# Tuning a minibinder against a HEAT repeat protein

The starting design is a helical minibinder of 94 residues that rests mainly on its first and fourth helices. Its target is a HEAT repeat domain-containing protein from Pseudomonas xanthosomatis, possibly just one domain of it. All structures and binding effects described here come from computation, not from measurement.

Target sequence: MKADQCGQGSMDEKIIKEFLRWIGETECSGWNEYYSEQVAKGLLPKFSSAEWIWLEQHIKTQPDYWVQRCVAALGDSRAPEGIPILKALLSSSNFDTQIMAASELDWSEAPIEEEYFSTVENILFRLPNEDHHLYPEIINLLKKSNPAQH

Starting binder: MELTEEEQQHYKTLRRLRIKFAYASMAFITQAGGGSVTEEEMERYIETEGADLAQDYADVLTDDFGMEPEAAREKARATFLAYLRSKAERARRQ

Structure prediction before any mutation:
């Protein structure tokens, strides 16, 4: 057993408690761009690898509204540590979460691997053709993931 | 079709405002009954809770793209309304 602390760093319980407070405990709790900015600029920069590993695992068990608030904050922060989380959410069971994750990945301007092409293509395919003009960020992400000739 | 750096930044600002509207309106669709939300309710949301973002969007159109203020306001409302309709339709399917 190699306990070389891959994700074993001392977790800051105060930072986690404050993060949880700002994201909110119910769908009815207030949420807007001020809250997202506070998380993105006030809390996420304080995360060490331990908090990022916690978030990546914790988000998997949270209700859709909570996940979506995290997606917004991750996008506002453009934190590189959020990119793997957003990529995993491209396969969320909630379609709106998939759309939001794609939007924030495009906004991040981070590279996206061609392995995500079919996933992003499926998101666009599931939107009615007449709605595609509403989602230029998804179209752009699709182009970014598509190698020119394979 | 080459855009200047300034023009690119203005388009990025419009895109971000639309995304922020999407986030601010997440609970609205659910609380209004998902797919049963009416056009009247969506328009009211844009005129109330969404008004600041709609006006910010219109201001970019006016200040940075030279659009007439009334046309800019209508464009912003139409853009946000189309997005709410898309969200409502997805909610109806689920």
């Amino acid at each position: 057993m190699k306990a070389d602390q891959c994700g074993q760093g001392s977790m800051d319980e105060k930072i986690i408690k404050e993060f949880l407070r700002w994201i909110g405990e119910t769908e009815c709790s207030g949420w807007n761009e001020y809250y997202s900015e506070q998380v993105a600029k006030g809390l996420l920069p304080k995360f060490s690898s331990a908090e990022w590993i916690w978030l990546e695992q914790h988000i998997k068990t949270q209700p859709d509204y909570w996940v979506q608030r995290c997606v917004a904050a991750l996008g506002d922060s453009r934190a590189p540590e959020g990119i793997p989380i957003l990529k995993a959410l491209l396969s969320s069971s909630n379609f709106d979460t998939q759309i939001m994750a794609a939007s924030e990945l495009d906004w991040s301007e981070a590279p996206i691997e061609e392995e995500y092409f079919s996933t992003v293509e499926n998101i666009l395919f599931r939107l009615p053709n007449e709605d595609h003009h509403l989602y230029p960020e998804i179209i752009n992400l699709l182009k970014k993931s598509n190698p020119a000739q394979h | 079709m080459e855009l200047t750096e300034e023009e690119q930044q203005h388009y990025k600002t419009l895109r971000r405002l639309r995304i922020k509207f999407a986030y601010a309106s997440m609970a609205f669709i659910t609380q209004a009954g998902g797919g049963s939300v009416t056009e009247e309710e969506m328009e009211r949301y844009i005129e109330t809770e969404g008004a600041d973002l709609a006006q910010d969007y219109a201001d970019v159109l006016t200040d940075d793209f030279g659009m007439e203020p009334e046309a800019a306001r209508e464009k912003a409302r139409a853009t946000f309304l189309a997005y709410l309709r898309s969200k409502a339709e997805r909610a109806r399917r689920q």

Along helix 1, the binder's Lys12, Arg15, Arg16 and Arg18 form salt bridges with acidic target residues, while its Tyr23 and Met26 lie against the target's Met100. Helix 4 meets the target around Leu134, Tyr135 and Asp96, and helix 3 sets Leu53 against the target's Glu33.

Each step makes one substitution in the working design, the best so far, and is compared with it.

## Y23N

What happens when Tyr23, on the binder's first helix, becomes asparagine? Predicted affinity increases. The tyrosine packs against the target's Ala72, Met100 and Glu104 and hydrogen-bonds to Glu104. Asparagine keeps that bond and still touches Ala72 and Met100, so the ring appears dispensable.

Elsewhere, the binder's Ile19 gains contact with the target's Glu137, while its Arg18 loses a hydrogen bond to the Leu134 backbone. The smaller side chain may let the helix settle more comfortably. Y23N joins the working design.

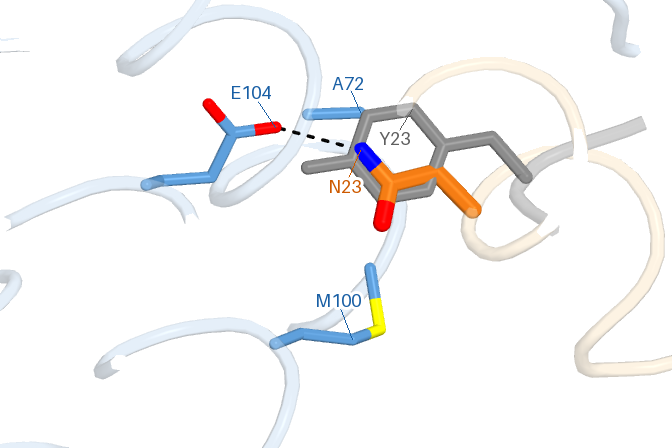
Y23N, with the old side chain in gray, the new one in orange, and the target's Ala72, Met100 and Glu104 in blue. Throughout, dashed lines are the polar contacts of just the one model drawn; only those that persist from model to model count as bonds in the text.

## R15P

How does proline fare in place of Arg15 on helix 1? The variant is predicted to bind worse. Arginine forms a salt bridge with the target's Asp106 and lies against Trp107 and Glu137, whereas proline rests on Ser103 in a different binding pose. Proline removes the charge and tends to disrupt helices, and either could contribute. Arg15 stays.

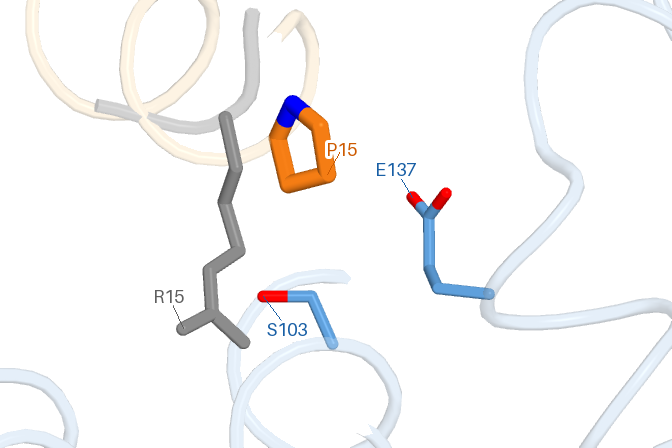
R15P with the target's Ser103 and Glu137, the old binder overlaid on the new pose.

## K12L

What does leucine do at position 12, earlier on the same helix? Computed binding is about the same. Lysine pairs with the target's Glu109 and packs against Trp107, but also sits near the positive Arg78. Leucine only grazes Trp107. Losing an attraction and a repulsion together may even out, and the working design keeps Lys12.

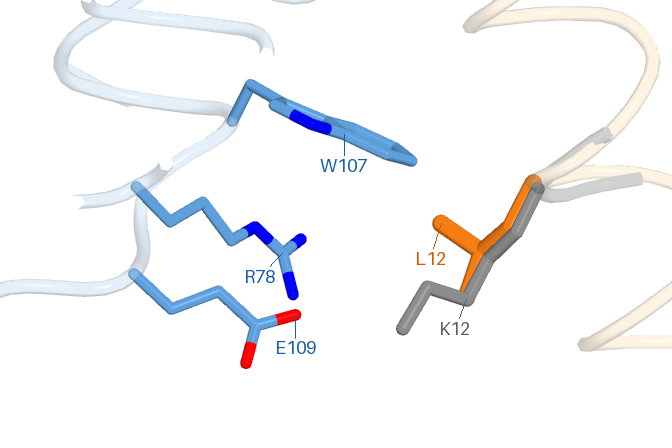
K12L beside the target's Arg78, Trp107 and Glu109.

## R90M

Can methionine stand in for Arg90 on the binder's fourth helix? Predicted affinity decreases sharply. Arginine lies along the target's Phe95 and Ile99, forms a salt bridge with Asp96 and hydrogen-bonds to Tyr135. Methionine offers a long nonpolar chain without the charged tip, which suggests that packing alone is not enough here. The variant has no reliable pose, so its own contacts are uncertain. Arg90 is retained.

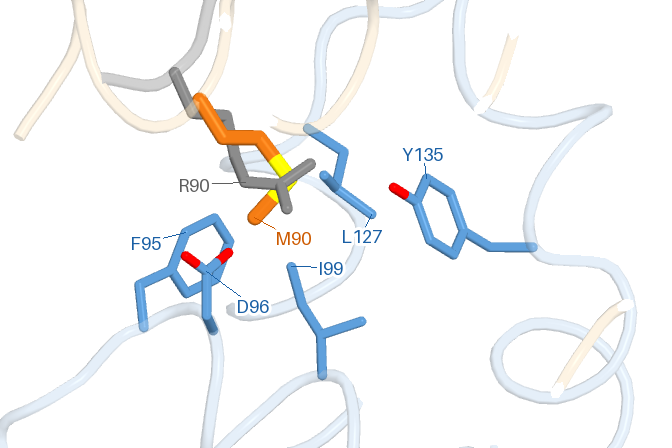
R90M overlaid on the earlier pose, with the target's Phe95, Asp96, Ile99 and Tyr135.

## Q31K

What comes of changing Gln31, late in helix 1, to lysine? The substitution is predicted to be harmless, though no improvement. Glutamine hydrogen-bonds to the backbone of the target's Glu27, while lysine just brushes Cys28. That bond seems to contribute little, and the added charge finds no partner. Gln31 remains.

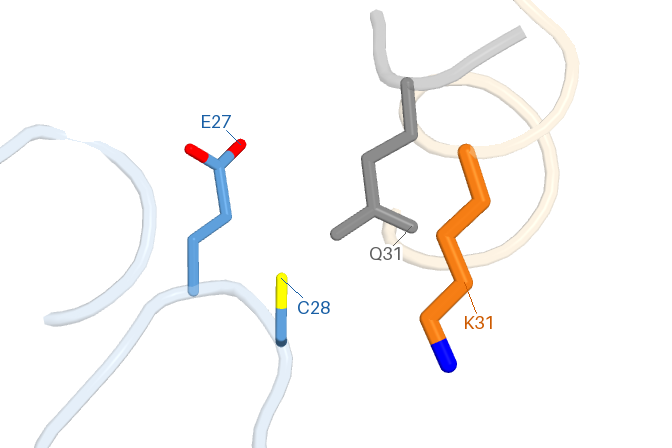
Q31K next to the target's Glu27 and Cys28.

## R15Q

How does the binder respond to glutamine at position 15? Computed binding goes down a long way. Arginine's contacts with the target's Asp106, Trp107 and Glu137 give way to a hydrogen bond with Gln68, and the binder adopts another pose. Glutamine suits helices well, so this result points to arginine's charge or reach as the missing ingredient. The substitution is dropped.

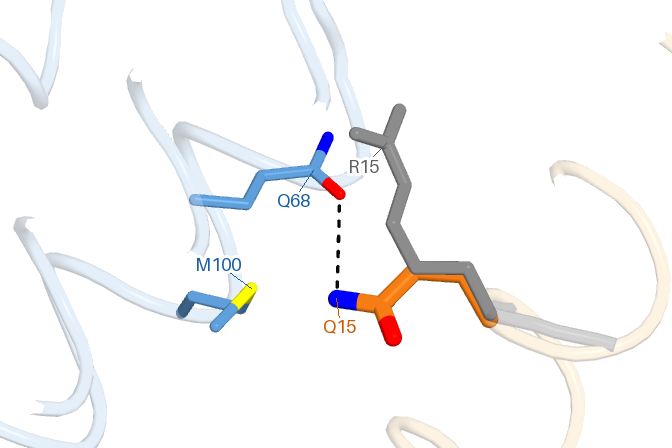
R15Q with the target's Gln68 and Met100, the old binder overlaid on the new pose.

## R93W

What about tryptophan for Arg93, at the end of helix 4? Predicted affinity is essentially unchanged. Arginine touches the target's Pro128, a loop residue, and tryptophan makes no lasting contact with the target. This edge position appears to add little with either side chain, and it stays arginine.

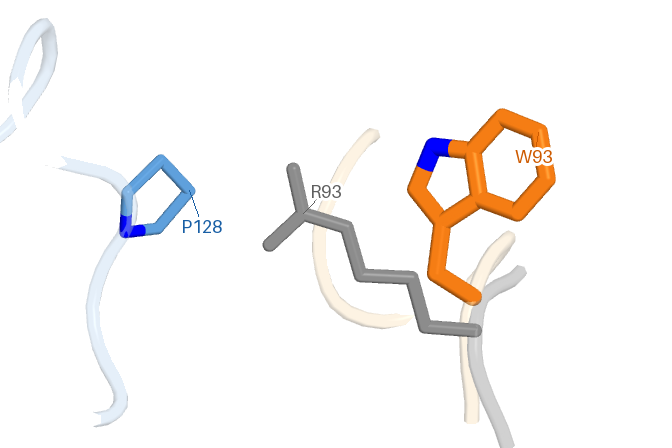
R93W near the target's Pro128.

## I19V

What is the effect of trimming Ile19 on helix 1 to valine? The variant is predicted to bind about equally well. Isoleucine rests on the target's Glu137, and valine touches both Glu137 and Ser103. The binder's Arg18 regains its hydrogen bond to the Leu134 backbone, while its Gln31 loses the one to Glu27. Either branched side chain seems to fit, and Ile19 is kept.

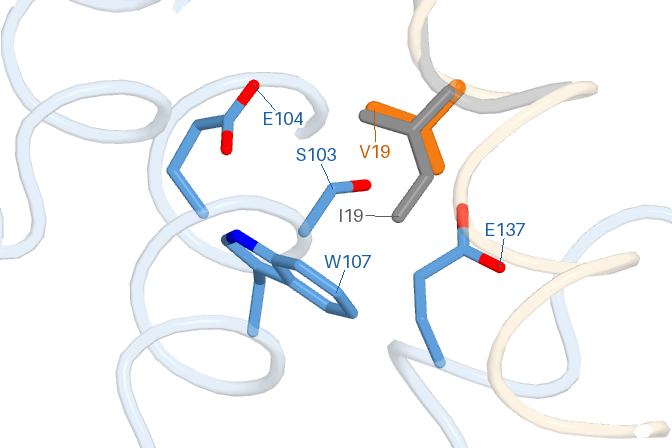
I19V among the target's Ser103, Glu104, Trp107 and Glu137.

## R16F

Does phenylalanine suit the place of Arg16 on helix 1? It is predicted to weaken binding severely. Arginine forms salt bridges with the target's Asp76 and Glu104 while lying against Trp107. An aromatic ring could in principle pack on tryptophan, but it cannot pair with those acids, which probably explains the loss. No dependable pose emerges for the variant, and Arg16 stays.

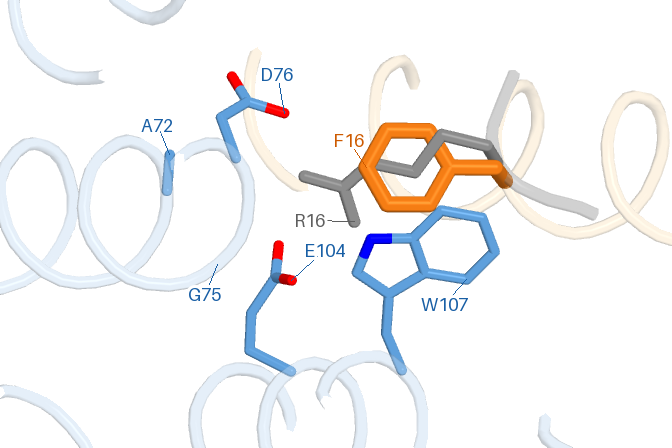
R16F overlaid on the earlier pose, with the target's Asp76, Glu104 and Trp107.

## L53D

What follows when Leu53, on the binder's third helix, becomes aspartate? Computed binding goes down steeply. Leucine packs against the target's Glu33, and aspartate puts a negative charge beside that same acid. Repulsion is a likely cause, perhaps compounded by the loss of nonpolar packing. The working design keeps leucine.

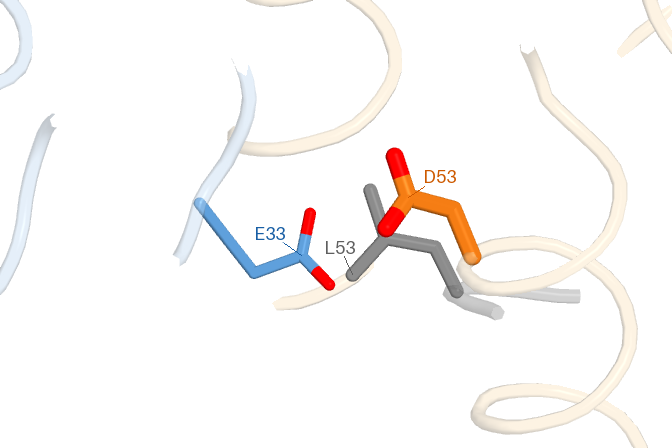
L53D facing the target's Glu33.

## Y83F

What does changing Tyr83 on helix 4 to phenylalanine do? It is predicted to be harmful. In the working design, tyrosine packs against the target's Leu134 and Tyr135 and hydrogen-bonds to the Leu134 backbone. Phenylalanine keeps only the Tyr135 contact, and a new salt bridge from the binder's Arg15 to the target's Glu137 does not make up the difference. Tyrosine's hydroxyl appears to help hold the ring in place, and Tyr83 stays.

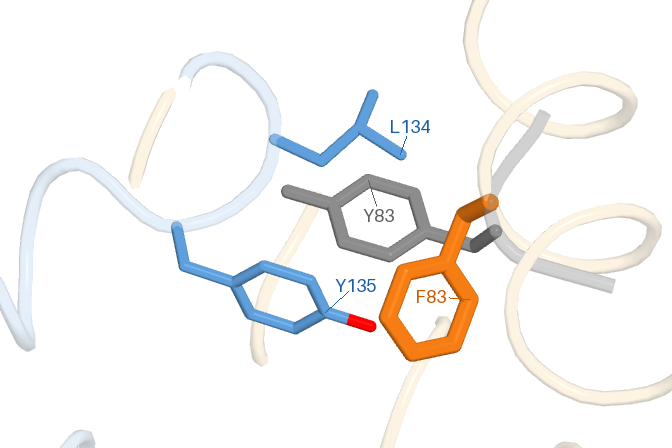
Y83F against the target's Leu134 and Tyr135.

## R15N

How does asparagine perform at the binder's position 15? Predicted affinity decreases. Like glutamine, it hydrogen-bonds to the target's Gln68 in a different pose, giving up arginine's contacts with Asp106, Trp107 and Glu137. The contacts do not explain why glutamine costs more. Still, every replacement tried here is uncharged and moves the binder, suggesting that Arg15 helps set its position. Arginine remains.

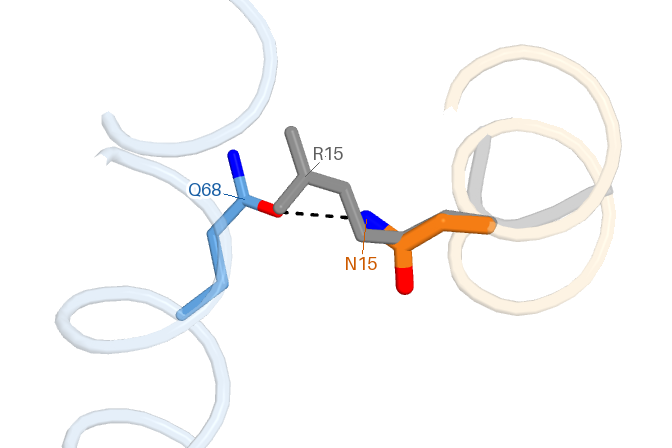
R15N with the target's Gln68, the old binder overlaid on the new pose.

## R16L

What if the binder's Arg16 becomes leucine? This version is predicted to bind far worse. Leucine preserves the packing on the target's Trp107 but loses the salt bridges to Asp76 and Glu104. The binder's Lys20 also loses its pairing with the target's Glu37. Nonpolar contact alone seems inadequate in this acidic patch, and the substitution is set aside.

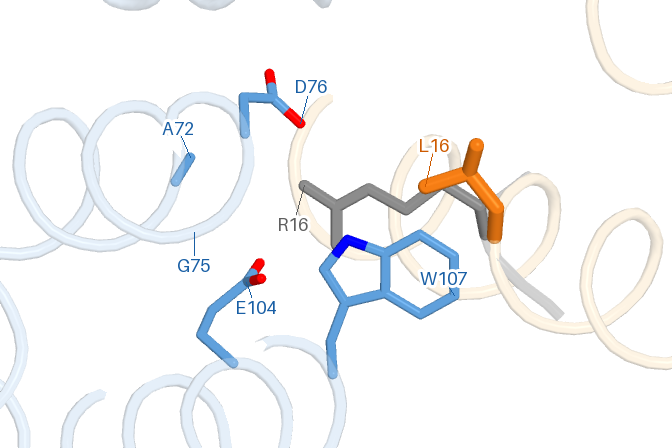
R16L among the target's Asp76, Glu104 and Trp107.

## R18A

What results from shortening Arg18 on helix 1 to alanine? The substitution is predicted to strengthen binding. In the working design, Arg18 only skims the target's Pro136 and Glu137, and alanine makes no persistent contact.

The notable change is in the binder's Arg15. It gives up the target's Asp106, forms a salt bridge with Glu137, packs on Pro136 and hydrogen-bonds to the Leu134 backbone, taking over the role Arg18 has in the starting design. Removing a bulky neighbor of like charge may free it to settle there. R18A joins Y23N in the working design.

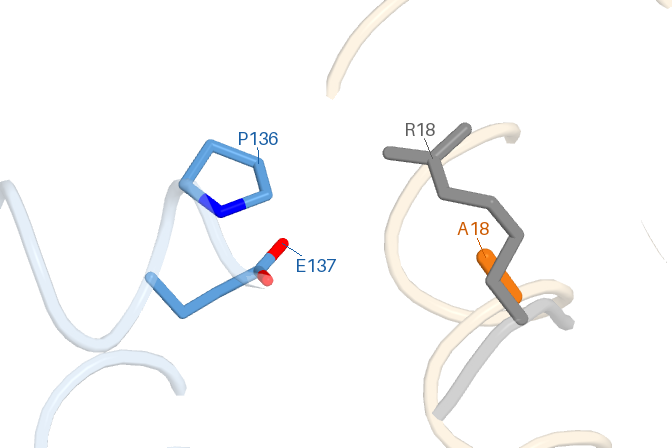
R18A near the target's Pro136 and Glu137.

## K20Y

How does tyrosine fare in place of Lys20 on helix 1? Predicted affinity decreases greatly. Lysine forms a salt bridge with the target's Glu37, whereas tyrosine packs against Ala72 and the pose shifts. The binder's Asn23 loses its hydrogen bond to Glu104, and its Ile19 and Met26 lose contact with Glu137 and Met100, respectively. The missing charge, the added bulk or both may unseat the helix. Lys20 is retained.

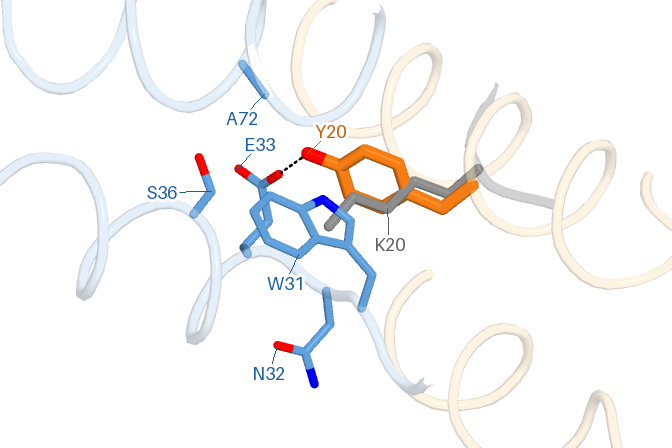
K20Y with the target's Glu33 and Ala72, the old binder overlaid on the new pose.

## R90H

Can histidine fill the binder's position 90? The substitution is predicted to be very harmful. Histidine still touches the target's Phe95, but loses arginine's packing on Ile99 and its salt bridge with Asp96. The binder's Tyr83 also slips off the target's Tyr135. Histidine is shorter and mostly neutral, so together with the methionine result this suggests a need for a long, positive side chain. Arg90 stays.

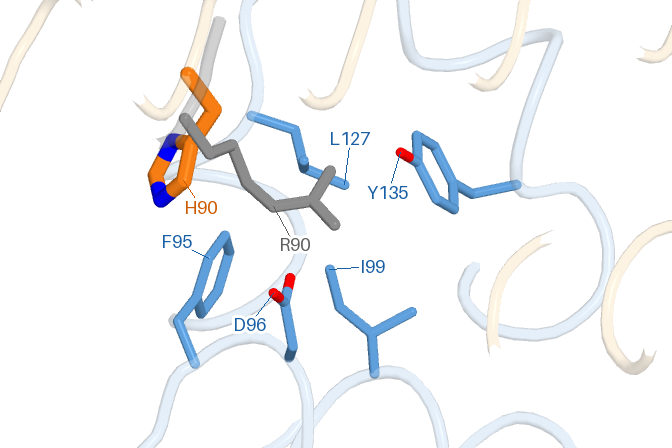
R90H with the target's Phe95, Asp96, Ile99 and Tyr135.

## R16I

What does isoleucine do at the binder's position 16? Computed binding goes down sharply. Isoleucine touches the target's Trp107, as arginine does, but cannot pair with Asp76 or Glu104. Phenylalanine, leucine and isoleucine differ in shape yet all incur large losses, making the missing charge the likeliest common cause. The working design keeps Arg16.

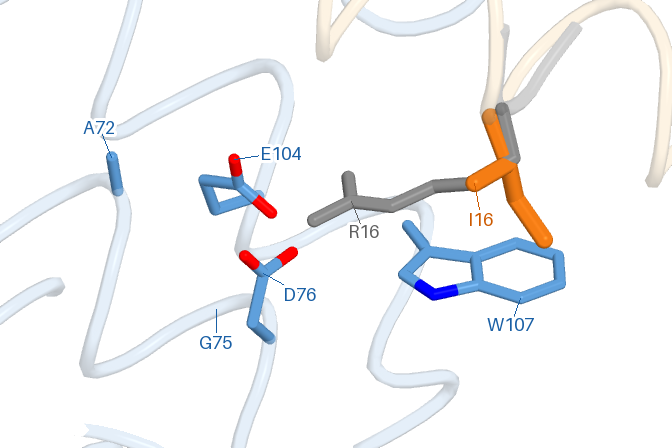
R16I beside the target's Asp76, Glu104 and Trp107.

## The resulting design

The best design overall is Y23N/R18A. It is predicted to bind far better than the starting design, and its interface is modelled with confidence.

Final binder: MELTEEEQQHYKTLRRLAIKFANASMAFITQAGGGSVTEEEMERYIETEGADLAQDYADVLTDDFGMEPEAAREKARATFLAYLRSKAERARRQ

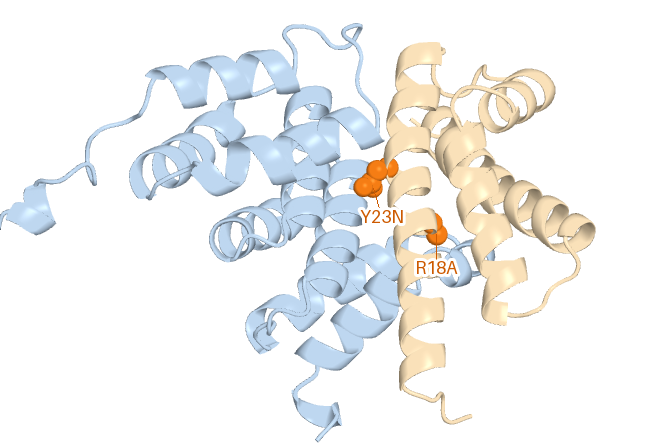
The whole final complex, with the target in pale blue, the binder in pale orange and the side chains changed by Y23N/R18A as orange spheres.

## What this target wants from a binder

The predictions favor long, positive side chains aimed at the target's acids. On binder helix 1, Arg16 pairs with Asp76 and Glu104, Arg15 with Glu137, and Lys20 with Glu37. On helix 4, Arg90 pairs with Asp96 while lying along Phe95 and Ile99. Every uncharged replacement tried at these positions lowers predicted affinity, even when some packing survives.

Around those anchors, the predictions favor tyrosine at binder position 83, whose hydroxyl reaches the target's Leu134 backbone, and leucine over aspartate at position 53, opposite the target's Glu33. Smaller residues do better in two places: asparagine at 23, which keeps the hydrogen bond to Glu104, and alanine at 18, which seems to leave room for Arg15. Binder positions 12, 19, 31 and 93 tolerate the substitutions tried without a predicted gain.

The changes to avoid, on this computed evidence, are neutralizing the anchors, removing the Tyr83 hydroxyl and placing an acid next to the target's Glu33.